# Swapping residues in an antibody Fv against a DUF985 protein

The target is a DUF985 domain-containing protein from Ignavibacteriota. The site on it is a patchwork of loops, strands and helices, with aromatic, polar and charged side chains.

Target sequence: MKAEDWKKKLDLTPHPEGGYFKEVYRSNDFIKREGLPERYKSSRVFGTSIYFLLEGNQFSTFHKLESDETWHFYDGCSITIHMINQNGDYSFVRLGKSDDENEVLQFTIPRNTWFAAAPDNSESFSLVGCSVYPGFDFEDFKMGNQKELTEFFPQHQSLIKKFTKG

Starting antibody Fv: VH: EVQLVQSGAEVKKPGSSVKVSCKASGGTINSLVSSWVRQAPGQGLEWMGGYFKTILTANYAQKFQGRVTITADESTSTAYMELSSLRSEDTAVYYCARYVHPDDDDEDDDDGIKEYWGQGTLVTVSS VL: DIQMTQSPSSLSASVGDRVTITCRASQSASHKLNWYQQKPGKAPKLLIYDVDDLLSGVPSRFSGSGSGTDFTLTISSLQPEDFATYYCQQILYYPFTFGQGTKLEIK

Backbone model:
Amino acid sequence: MKAEDWKKKLDLTPHPEGGYFKEVYRSNDFIKREGLPERYKSSRVFGTSIYFLLEGNQFSTFHKLESDETWHFYDGCSITIHMINQNGDYSFVRLGKSDDENEVLQFTIPRNTWFAAAPDNSESFSLVGCSVYPGFDFEDFKMGNQKELTEFFPQHQSLIKKFTKG
Amino acid sequence: EVQLVQSGAEVKKPGSSVKVSCKASGGTINSLVSSWVRQAPGQGLEWMGGYFKTILTANYAQKFQGRVTITADESTSTAYMELSSLRSEDTAVYYCARYVHPDDDDEDDDDGIKEYWGQGTLVTVSS
Amino acid sequence: DIQMTQSPSSLSASVGDRVTITCRASQSASHKLNWYQQKPGKAPKLLIYDVDDLLSGVPSRFSGSGSGTDFTLTISSLQPEDFATYYCQQILYYPFTFGQGTKLEIK
């Protein structure tokens, strides 16, 4: 299947960070603030899941969450997730189906990690699932501003410039 | 102590534009969302749109798409709403509402949710 | 867009009564539903965030419940200062639509 086929089949719509998505699960139950770690300032559902698709010429802009997020590879070419932790240390992971030890089928991005992603083949696409625990809330999300991130992590200027919208 | 102060009432002709300001007074606030809500005479509340700091962009109700622009100036703690191509149906009181991120350090001892509202700005559109 | 329908549109009650106002969403709003109080000539005031989280300073006689498509605001013992118009608002998906309002009047 091609990217356009998936967009139609899964009813995907544009996402502010880049690419296309559809939320397919949001828990019916929620946890009140008193039952959550103190970093959460209001209630959260138990979890959420989306489909997320990037075409080869697109990227997921650097962003950070207050919660862990698991990515599952579904289809297309391999996709690289680029991470900068709070100490400024860079790491990456590749999601894909190959037997290569350097490709995994799923990966959980720890909270408080700046991360971006792009398909490894500009002529292809990557389809993944993303799950957040506790469930996604805009209060937990921060999109990276190119100037601010570069000032905070000057050693990563080239990477940040590539994966932010200036 | 912190208050949102909006610009004064305006009388406008059909086809013109209006720009309403909303400034924090008596302190500073770090708004997560700066929303604009209007209320026509005798009617209910209508969400027009808002600027969302977390995604660095504005989102608008479809009814106003193409006519409204919402911006924020963090250096002056001021939000703006501009509505163009005014018609008589746009006669309303326009409110700004600013949601403060619970995690932000605003020097209050309460980490709970805070939402501030301006006093409202009457915009009258008449020929 | 998610359409929000409040019931009733107006309500007459006496001081001390238990009052219930409902809000129905055309599609699920999950737990992302706020309640506002508005008195004539004043800006709206947020009472309840995320279904049942009372804002600081809101009297405990106010409570909220529900999830998905059906939500309820309850005032357990109506006071003279509670006569106002009440609005629900879903905040899950933009546009963040309001209900049409419920005017609560003294009987």
């Amino acid at each position: 299947m091609k990217a356009e086929d998936w967009k139609k089949k899964l009813d995907l719509t544009p996402h502010p960070e880049g690419g296309y998505f559809k939320e397919v699960y949001r828990s019916n139950d929620f946890i009140k603030r008193e039952g959550l770690p103190e970093r959460y300032k209001s209630s959260r559902v138990f979890g959420t899941s989306i489909y997320f698709l990037l075409e080869g010429n697109q990227f997921s802009t650097f962003h950070k969450l207050e919660s862990d997020e698991t990515w599952h590879f579904y289809d297309g070419c391999s996709i690289t997730i680029h991470m900068i932790n709070q100490n400024g240390d860079y790491s990456f992971v590749r999601l894909g189906k190959s037997d290569d030890e350097n490709e995994v089928l799923q990966f959980t991005i720890p909270r408080n990690t700046w991360f971006a992603a792009a398909p490894d083949n500009s002529e292809s696409f990557s389809l993944v699932g993303c799950s957040v625990y506790p469930g996604f809330d805009f209060e937990d999300f921060k999109m990276g501003n190119q100037k601010e991130l570069t000032e905070f992590f000057p050693q990563h200027q080239s990477l940040i410039k590539k994966f932010t919208k200036g | 102590e912190v208050q949102l102060v909006q610009s004064g009432a305006e009388v406008k002709k059909p086809g013109s534009s209006v720009k309403v300001s909303c400034k924090a007074s008596g302190g500073t606030i770090n708004s997560l969302v700066s929303s604009w809500v209007r209320q026509a005479p005798g009617q209910g509340l209508e969400w027009m749109g808002g600027y969302f700091k977390t995604i660095l962009t504005a989102n608008y109700a479809q009814k106003f798409q193409g006519r409204v622009t919402i911006t924020a100036d963090e250096s002056t703690s001021t939000a703006y709403m501009e509505l163009s191509s005014l018609r008589s149906e746009d006669t309303a009181v326009y409110y700004c509402a600013r949601y403060v991120h619970p995690d932000d350090d605003d020097e209050d001892d309460d980490d709970g949710i805070k939402e501030y509202w301006g006093q409202g700005t009457l915009v009258t559109v008449s020929s | 867009d998610i359409q929000m329908t409040q019931s009733p549109s107006s309500l007459s009650a006496s001081v001390g009564d238990r009052v219930t106002i409902t809000c129905r969403a055309s599609q699920s709003a999950s737990h992302k539903l706020n309640w506002y109080q508005q008195k004539p000539g004043k800006a709206p005031k947020l009472l309840i965030y995320d279904v049942d989280d009372l804002l600081s300073g809101v009297p405990s006689r106010f409570s909220g419940s529900g999830s998905g498509t059906d939500f309820t605001l309850t005032i357990s013992s109506l006071q003279p200062e509670d006569f106002a118009t009440y609005y629900c608002q879903q905040i899950l998906y933009y546009p963040f639509t309001f209900g049409q309002g419920t005017k609560l009047e003294i009987k």

Binder residues carry the prefix VH or VL and are numbered sequentially along each chain, while residues without a prefix belong to the target. Every structure and outcome here comes from prediction rather than measurement.

## VL K32R

How would you characterise the impact of VL K32R on the bound state?

The bound state is predicted to be greatly destabilised, and the starting design stays. VL K32, in CDR-L1, forms a salt bridge with target D137. Arginine keeps the positive charge, yet the variant cannot be placed reliably on the target. Its broader head group may fit poorly here, though there are no trustworthy new contacts to confirm that.

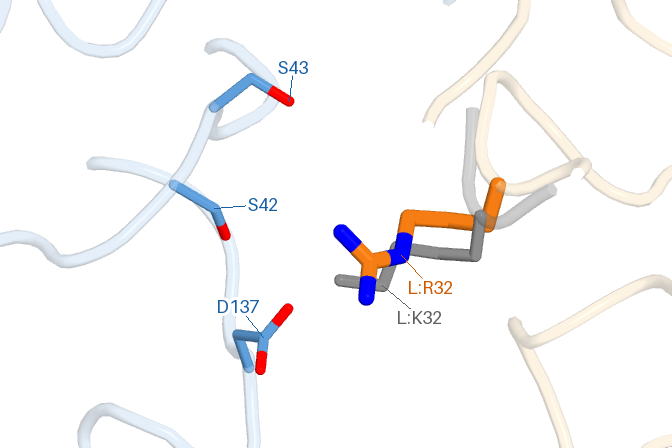
VL K32R is shown with target S42, S43 and D137, the old side chain in gray, the new one in orange and the target's residues in blue. Here and below, any dashes link polar atoms that lie close in one sampled model; some don't hold up in repeat predictions, and the text doesn't count them.

## VL H31D

Is the VL H31D variant a stronger or weaker binder than the best design so far?

Much weaker, by prediction, so the swap is dropped. VL H31, in CDR-L1, rests against target F30 and V45 and hydrogen-bonds to S43. With aspartate, no dependable bound arrangement emerges. A short, charged side chain is probably a poor substitute for a ring beside two hydrophobic residues.

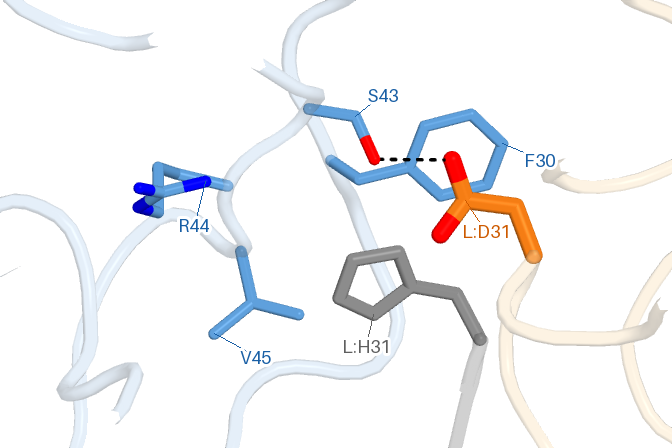
VL H31D is shown with target F30, S43, R44 and V45.

## VH T54N

Can you tell me whether VH T54N damages the interface?

No, it is expected to benefit binding greatly, and this variant becomes the best design so far. VH T54, in CDR-H2, lies against target F141 and shares a backbone-to-backbone hydrogen bond with M143. Asparagine keeps that bond and trades the packing for hydrogen bonds to the backbone of F138 and F141. Its amide can both donate and accept, which likely suits this accessible stretch of main chain.

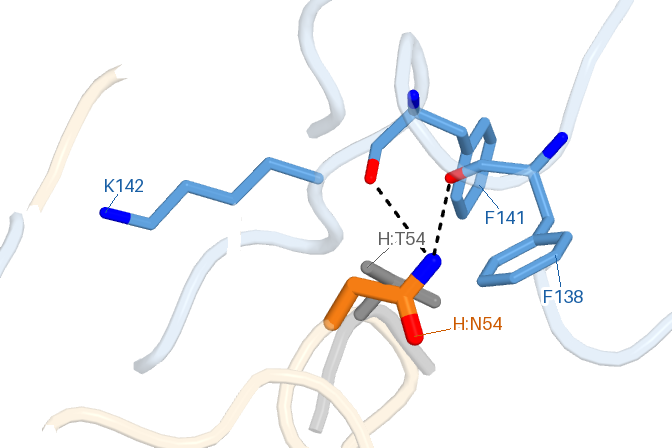
VH T54N is shown with target F138, F141 and K142.

## VH H101F

Does VH H101F weaken binding?

No, predicted binding looks about the same, and the swap is not kept. VH H101, in CDR-H3, hydrogen-bonds to the backbone of target E139, whereas phenylalanine only grazes that residue. Elsewhere, VL D53 gains a salt bridge with target K32. The lost bond may matter little, or the new bridge may offset it.

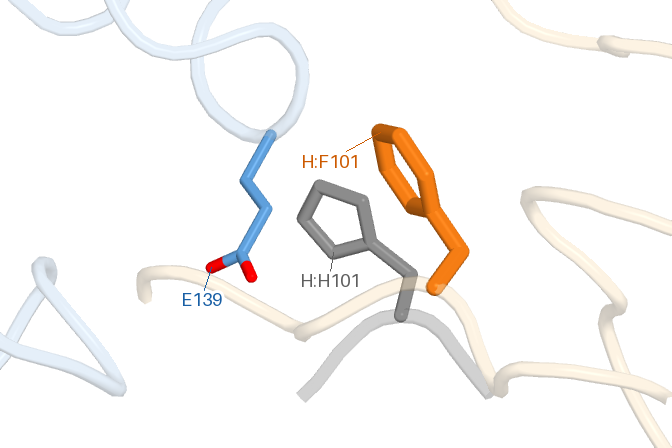
VH H101F is shown with target E139.

## VH L56V

Where does the VH L56V variant stand relative to the best design so far?

About level in computed binding, so leucine stays. VH L56, in CDR-H2, touches target N145, while the shorter valine makes no lasting contact. VL H31 also loses its packing against target R44. Neither contact appears to contribute much.

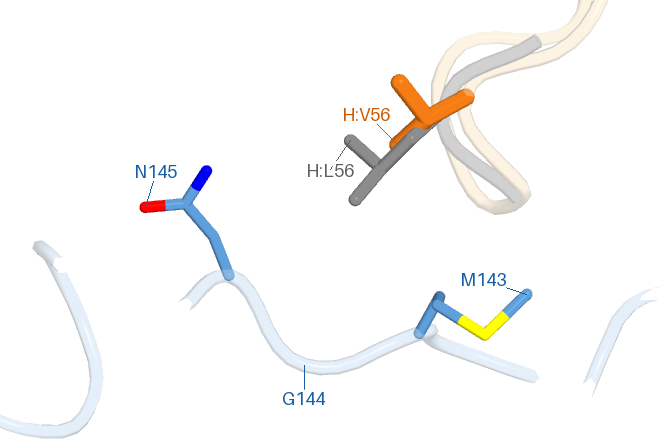
VH L56V is shown with target M143, G144 and N145.

## VH I55Y

How would you characterise the effect of VH I55Y on the bound state?

The modelled bound state is stabilised, and the swap is carried forward alongside VH T54N. VH I55, in CDR-H2, sits against target P16, F141 and M143. Tyrosine keeps the first two and reaches F138, while VH L56 picks up M143. An aromatic ring plausibly suits this cluster of proline and phenylalanines. The gain comes even though VL H31 loses a hydrogen bond to the backbone of target S43 and its packing against R44.

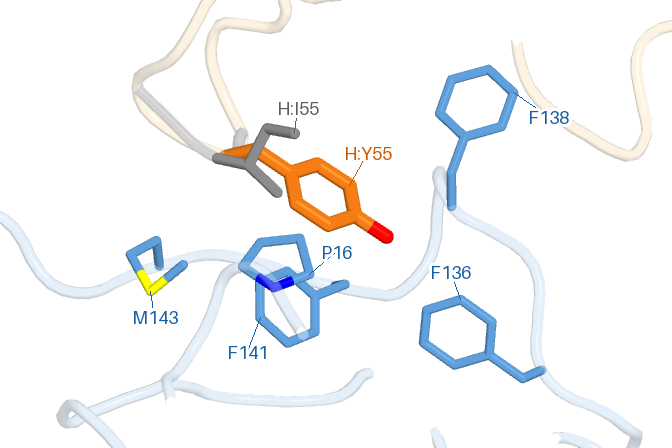
VH I55Y is shown with target P16, F136, F138, F141 and M143.

## VH D110E

Is the VH D110E variant a stronger or weaker binder than the best design so far?

Neither: it is predicted to be about on par, and is set aside. This CDR-H3 position has no persistent contact with the target as either aspartate or glutamate. Lengthening the side chain while keeping its charge presumably changes little at the interface.

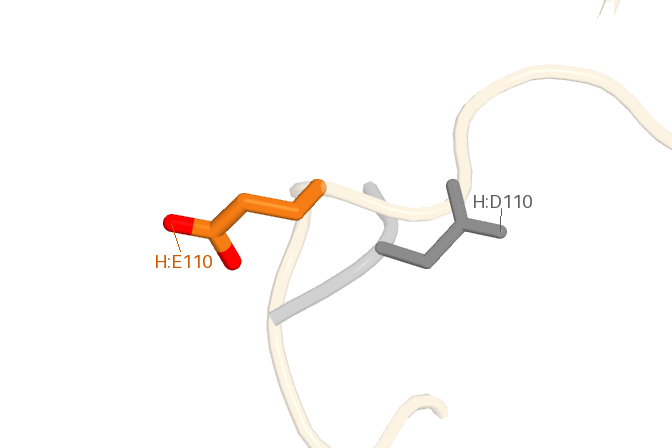
VH D110E is shown, with no target residue near enough to draw.

## VH N54W

Would you be able to tell me whether VH N54W damages the interface?

Yes, binding is expected to suffer, so asparagine stays. Tryptophan leans on target F141 and K142 and retains the main-chain bond with M143, but the hydrogen bonds from VH N54 to the backbone of F138 and F141 disappear. Threonine and tryptophan both offer packing here and both trail asparagine, which suggests that those polar bonds are worth more than bulk.

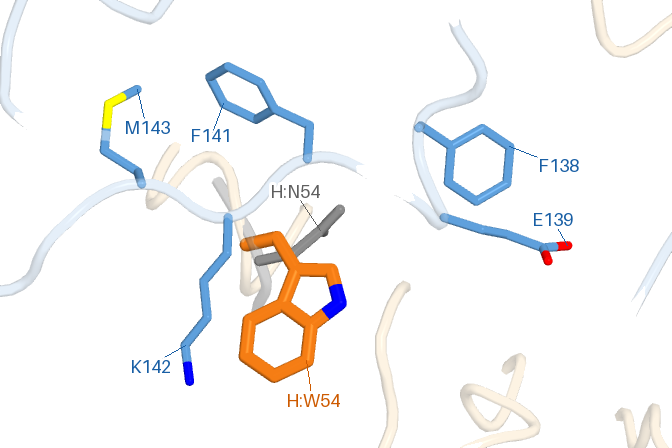
VH N54W is shown with target F138, E139, F141, K142 and M143.

## VL D50Y

Does VL D50Y weaken binding?

No, modelled binding is essentially unaffected, and the swap is not adopted. VL D50, in CDR-L2, hydrogen-bonds to target S43. Tyrosine instead lies against S42 and D137 and hydrogen-bonds to the latter, while VL H31 gains packing against S43 and a bond to its backbone. The contacts do not explain why these additions bring no advantage.

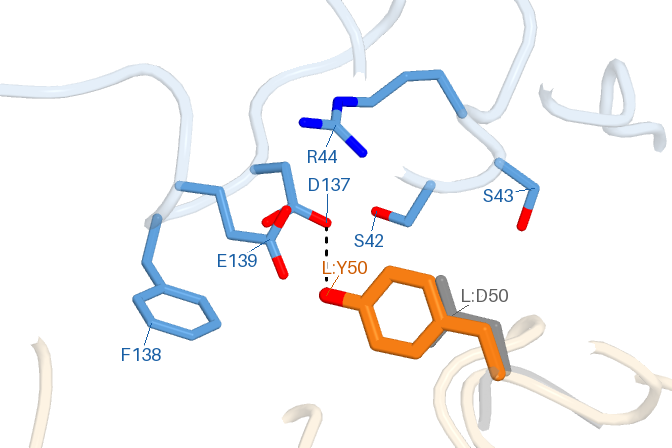
VL D50Y is shown with target S42, S43, R44, D137, F138 and E139.

## VL Y49F

Where does the VL Y49F variant stand against the best design so far?

Roughly level in predicted binding, so tyrosine remains. The framework residue VL Y49 rests on target S42 and hydrogen-bonds to E139. Phenylalanine preserves the packing but lacks the hydroxyl needed for the bond, which therefore seems dispensable.

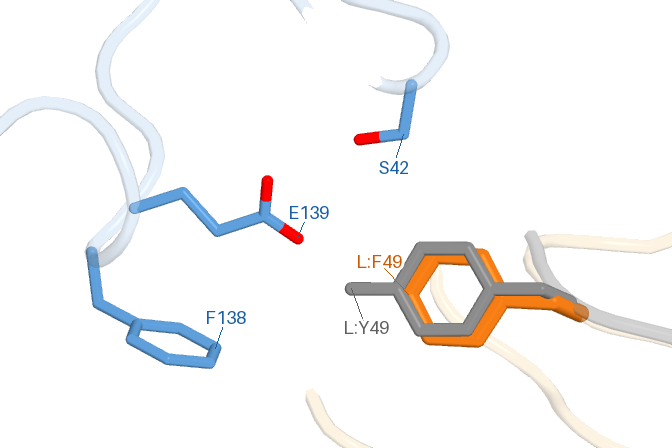
VL Y49F is shown with target S42, F138 and E139.

## VH L32K

What impact does VH L32K have on the bound state?

The bound state is computed to be destabilised, and leucine is retained. VH L32, in CDR-H1, nestles against target F138 and E139. Lysine replaces that packing with a hydrogen bond to the backbone of E139, and VH Y99 gains contact with F138. These gains apparently fail to make up for losing a branched, nonpolar side chain beside the target's ring.

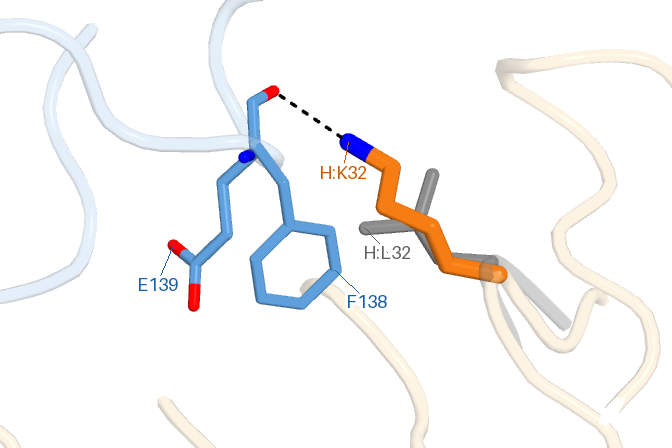
VH L32K is shown with target F138 and E139.

## VH D111W

Does the VH D111W variant bind more strongly or more weakly than the best design so far?

Neither, as the two are predicted to be about on par, and aspartate stays. VH D111, in CDR-H3, hydrogen-bonds through its backbone to target R33. Tryptophan packs against that arginine instead. The exchange may be an even one, or the position may simply contribute little.

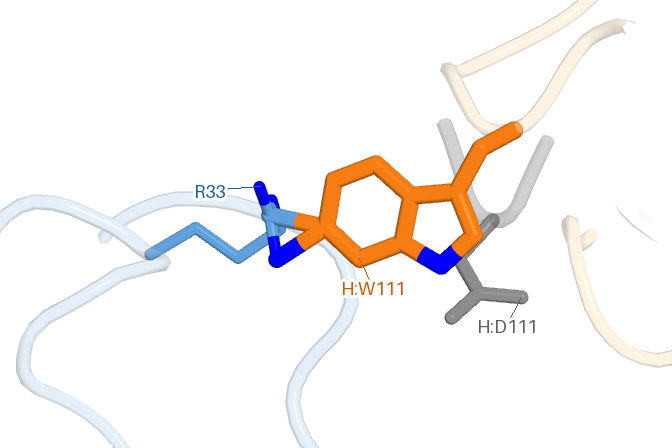
VH D111W is shown with target R33.

## VL Y93I

Can you tell me whether VL Y93I harms the interface?

No, binding is expected to hold, though the swap is not carried forward. VL Y93, in CDR-L3, hydrogen-bonds to target E23. Isoleucine cannot make that bond and finds no consistent partner, so the link to E23 is probably a minor one.

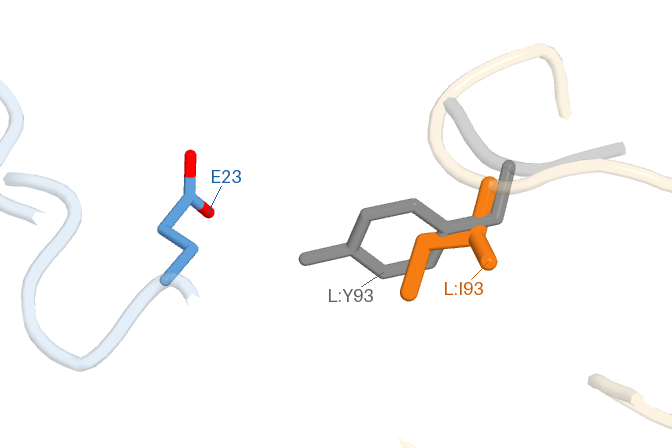
VL Y93I is shown with target E23.

## VL Y49K

Does VL Y49K weaken binding?

No, computed binding hardly moves, and tyrosine again remains. Lysine still touches target S42 and replaces the hydrogen bond to E139 with a salt bridge. Meanwhile, VH I113 gains packing against target K41, and VL D50 shifts its hydrogen bond from S43 to S42. The new charge pair may only repay the cost of shedding water.

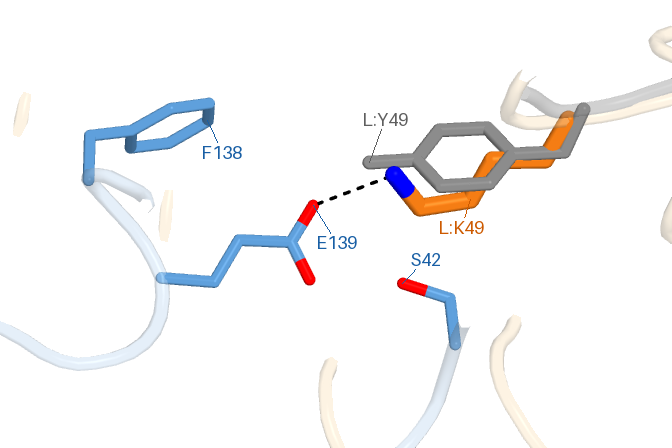
VL Y49K is shown with target S42, F138 and E139.

## The design with VH T54N/I55Y

The best design overall carries VH T54N/I55Y, with VL unchanged. It is predicted to bind far better than the start, and its interface is modelled with confidence.

Final sequence: VH: EVQLVQSGAEVKKPGSSVKVSCKASGGTINSLVSSWVRQAPGQGLEWMGGYFKNYLTANYAQKFQGRVTITADESTSTAYMELSSLRSEDTAVYYCARYVHPDDDDEDDDDGIKEYWGQGTLVTVSS VL: DIQMTQSPSSLSASVGDRVTITCRASQSASHKLNWYQQKPGKAPKLLIYDVDDLLSGVPSRFSGSGSGTDFTLTISSLQPEDFATYYCQQILYYPFTFGQGTKLEIK

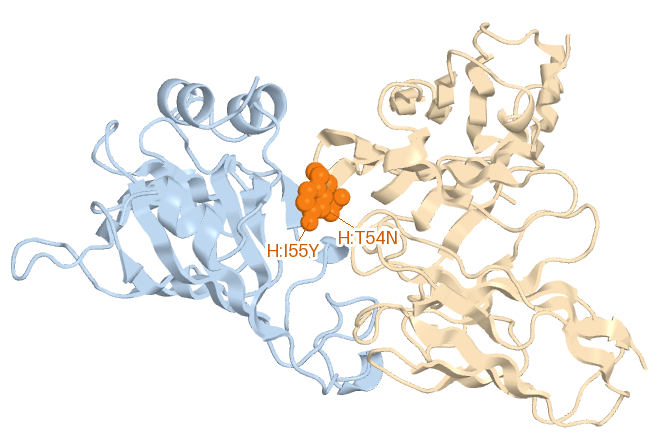
The whole final complex is shown with the target in pale blue, the binder in pale orange and the VH T54N/I55Y side chains as orange spheres.

## What does this target want from a binder?

The predictions favour a close fit to the target stretch from D137 to M143. Asparagine suits VH 54, where it bonds to the target backbone, and tyrosine suits VH 55, among P16, F138 and F141. Nonpolar leucine is preferred at VH 32, beside F138. In VL, the predictions favour keeping histidine at VL 31, against F30 and S43, and lysine at VL 32, paired with D137, although each is compared with only one alternative.

The swaps tried at VH 56, 101, 110 and 111 and at VL 49, 50 and 93 make little predicted difference, even when they add contacts. The choices to avoid, by these predictions, are threonine or tryptophan at VH 54, lysine at VH 32, aspartate at VL 31 and, despite its matching charge, arginine at VL 32.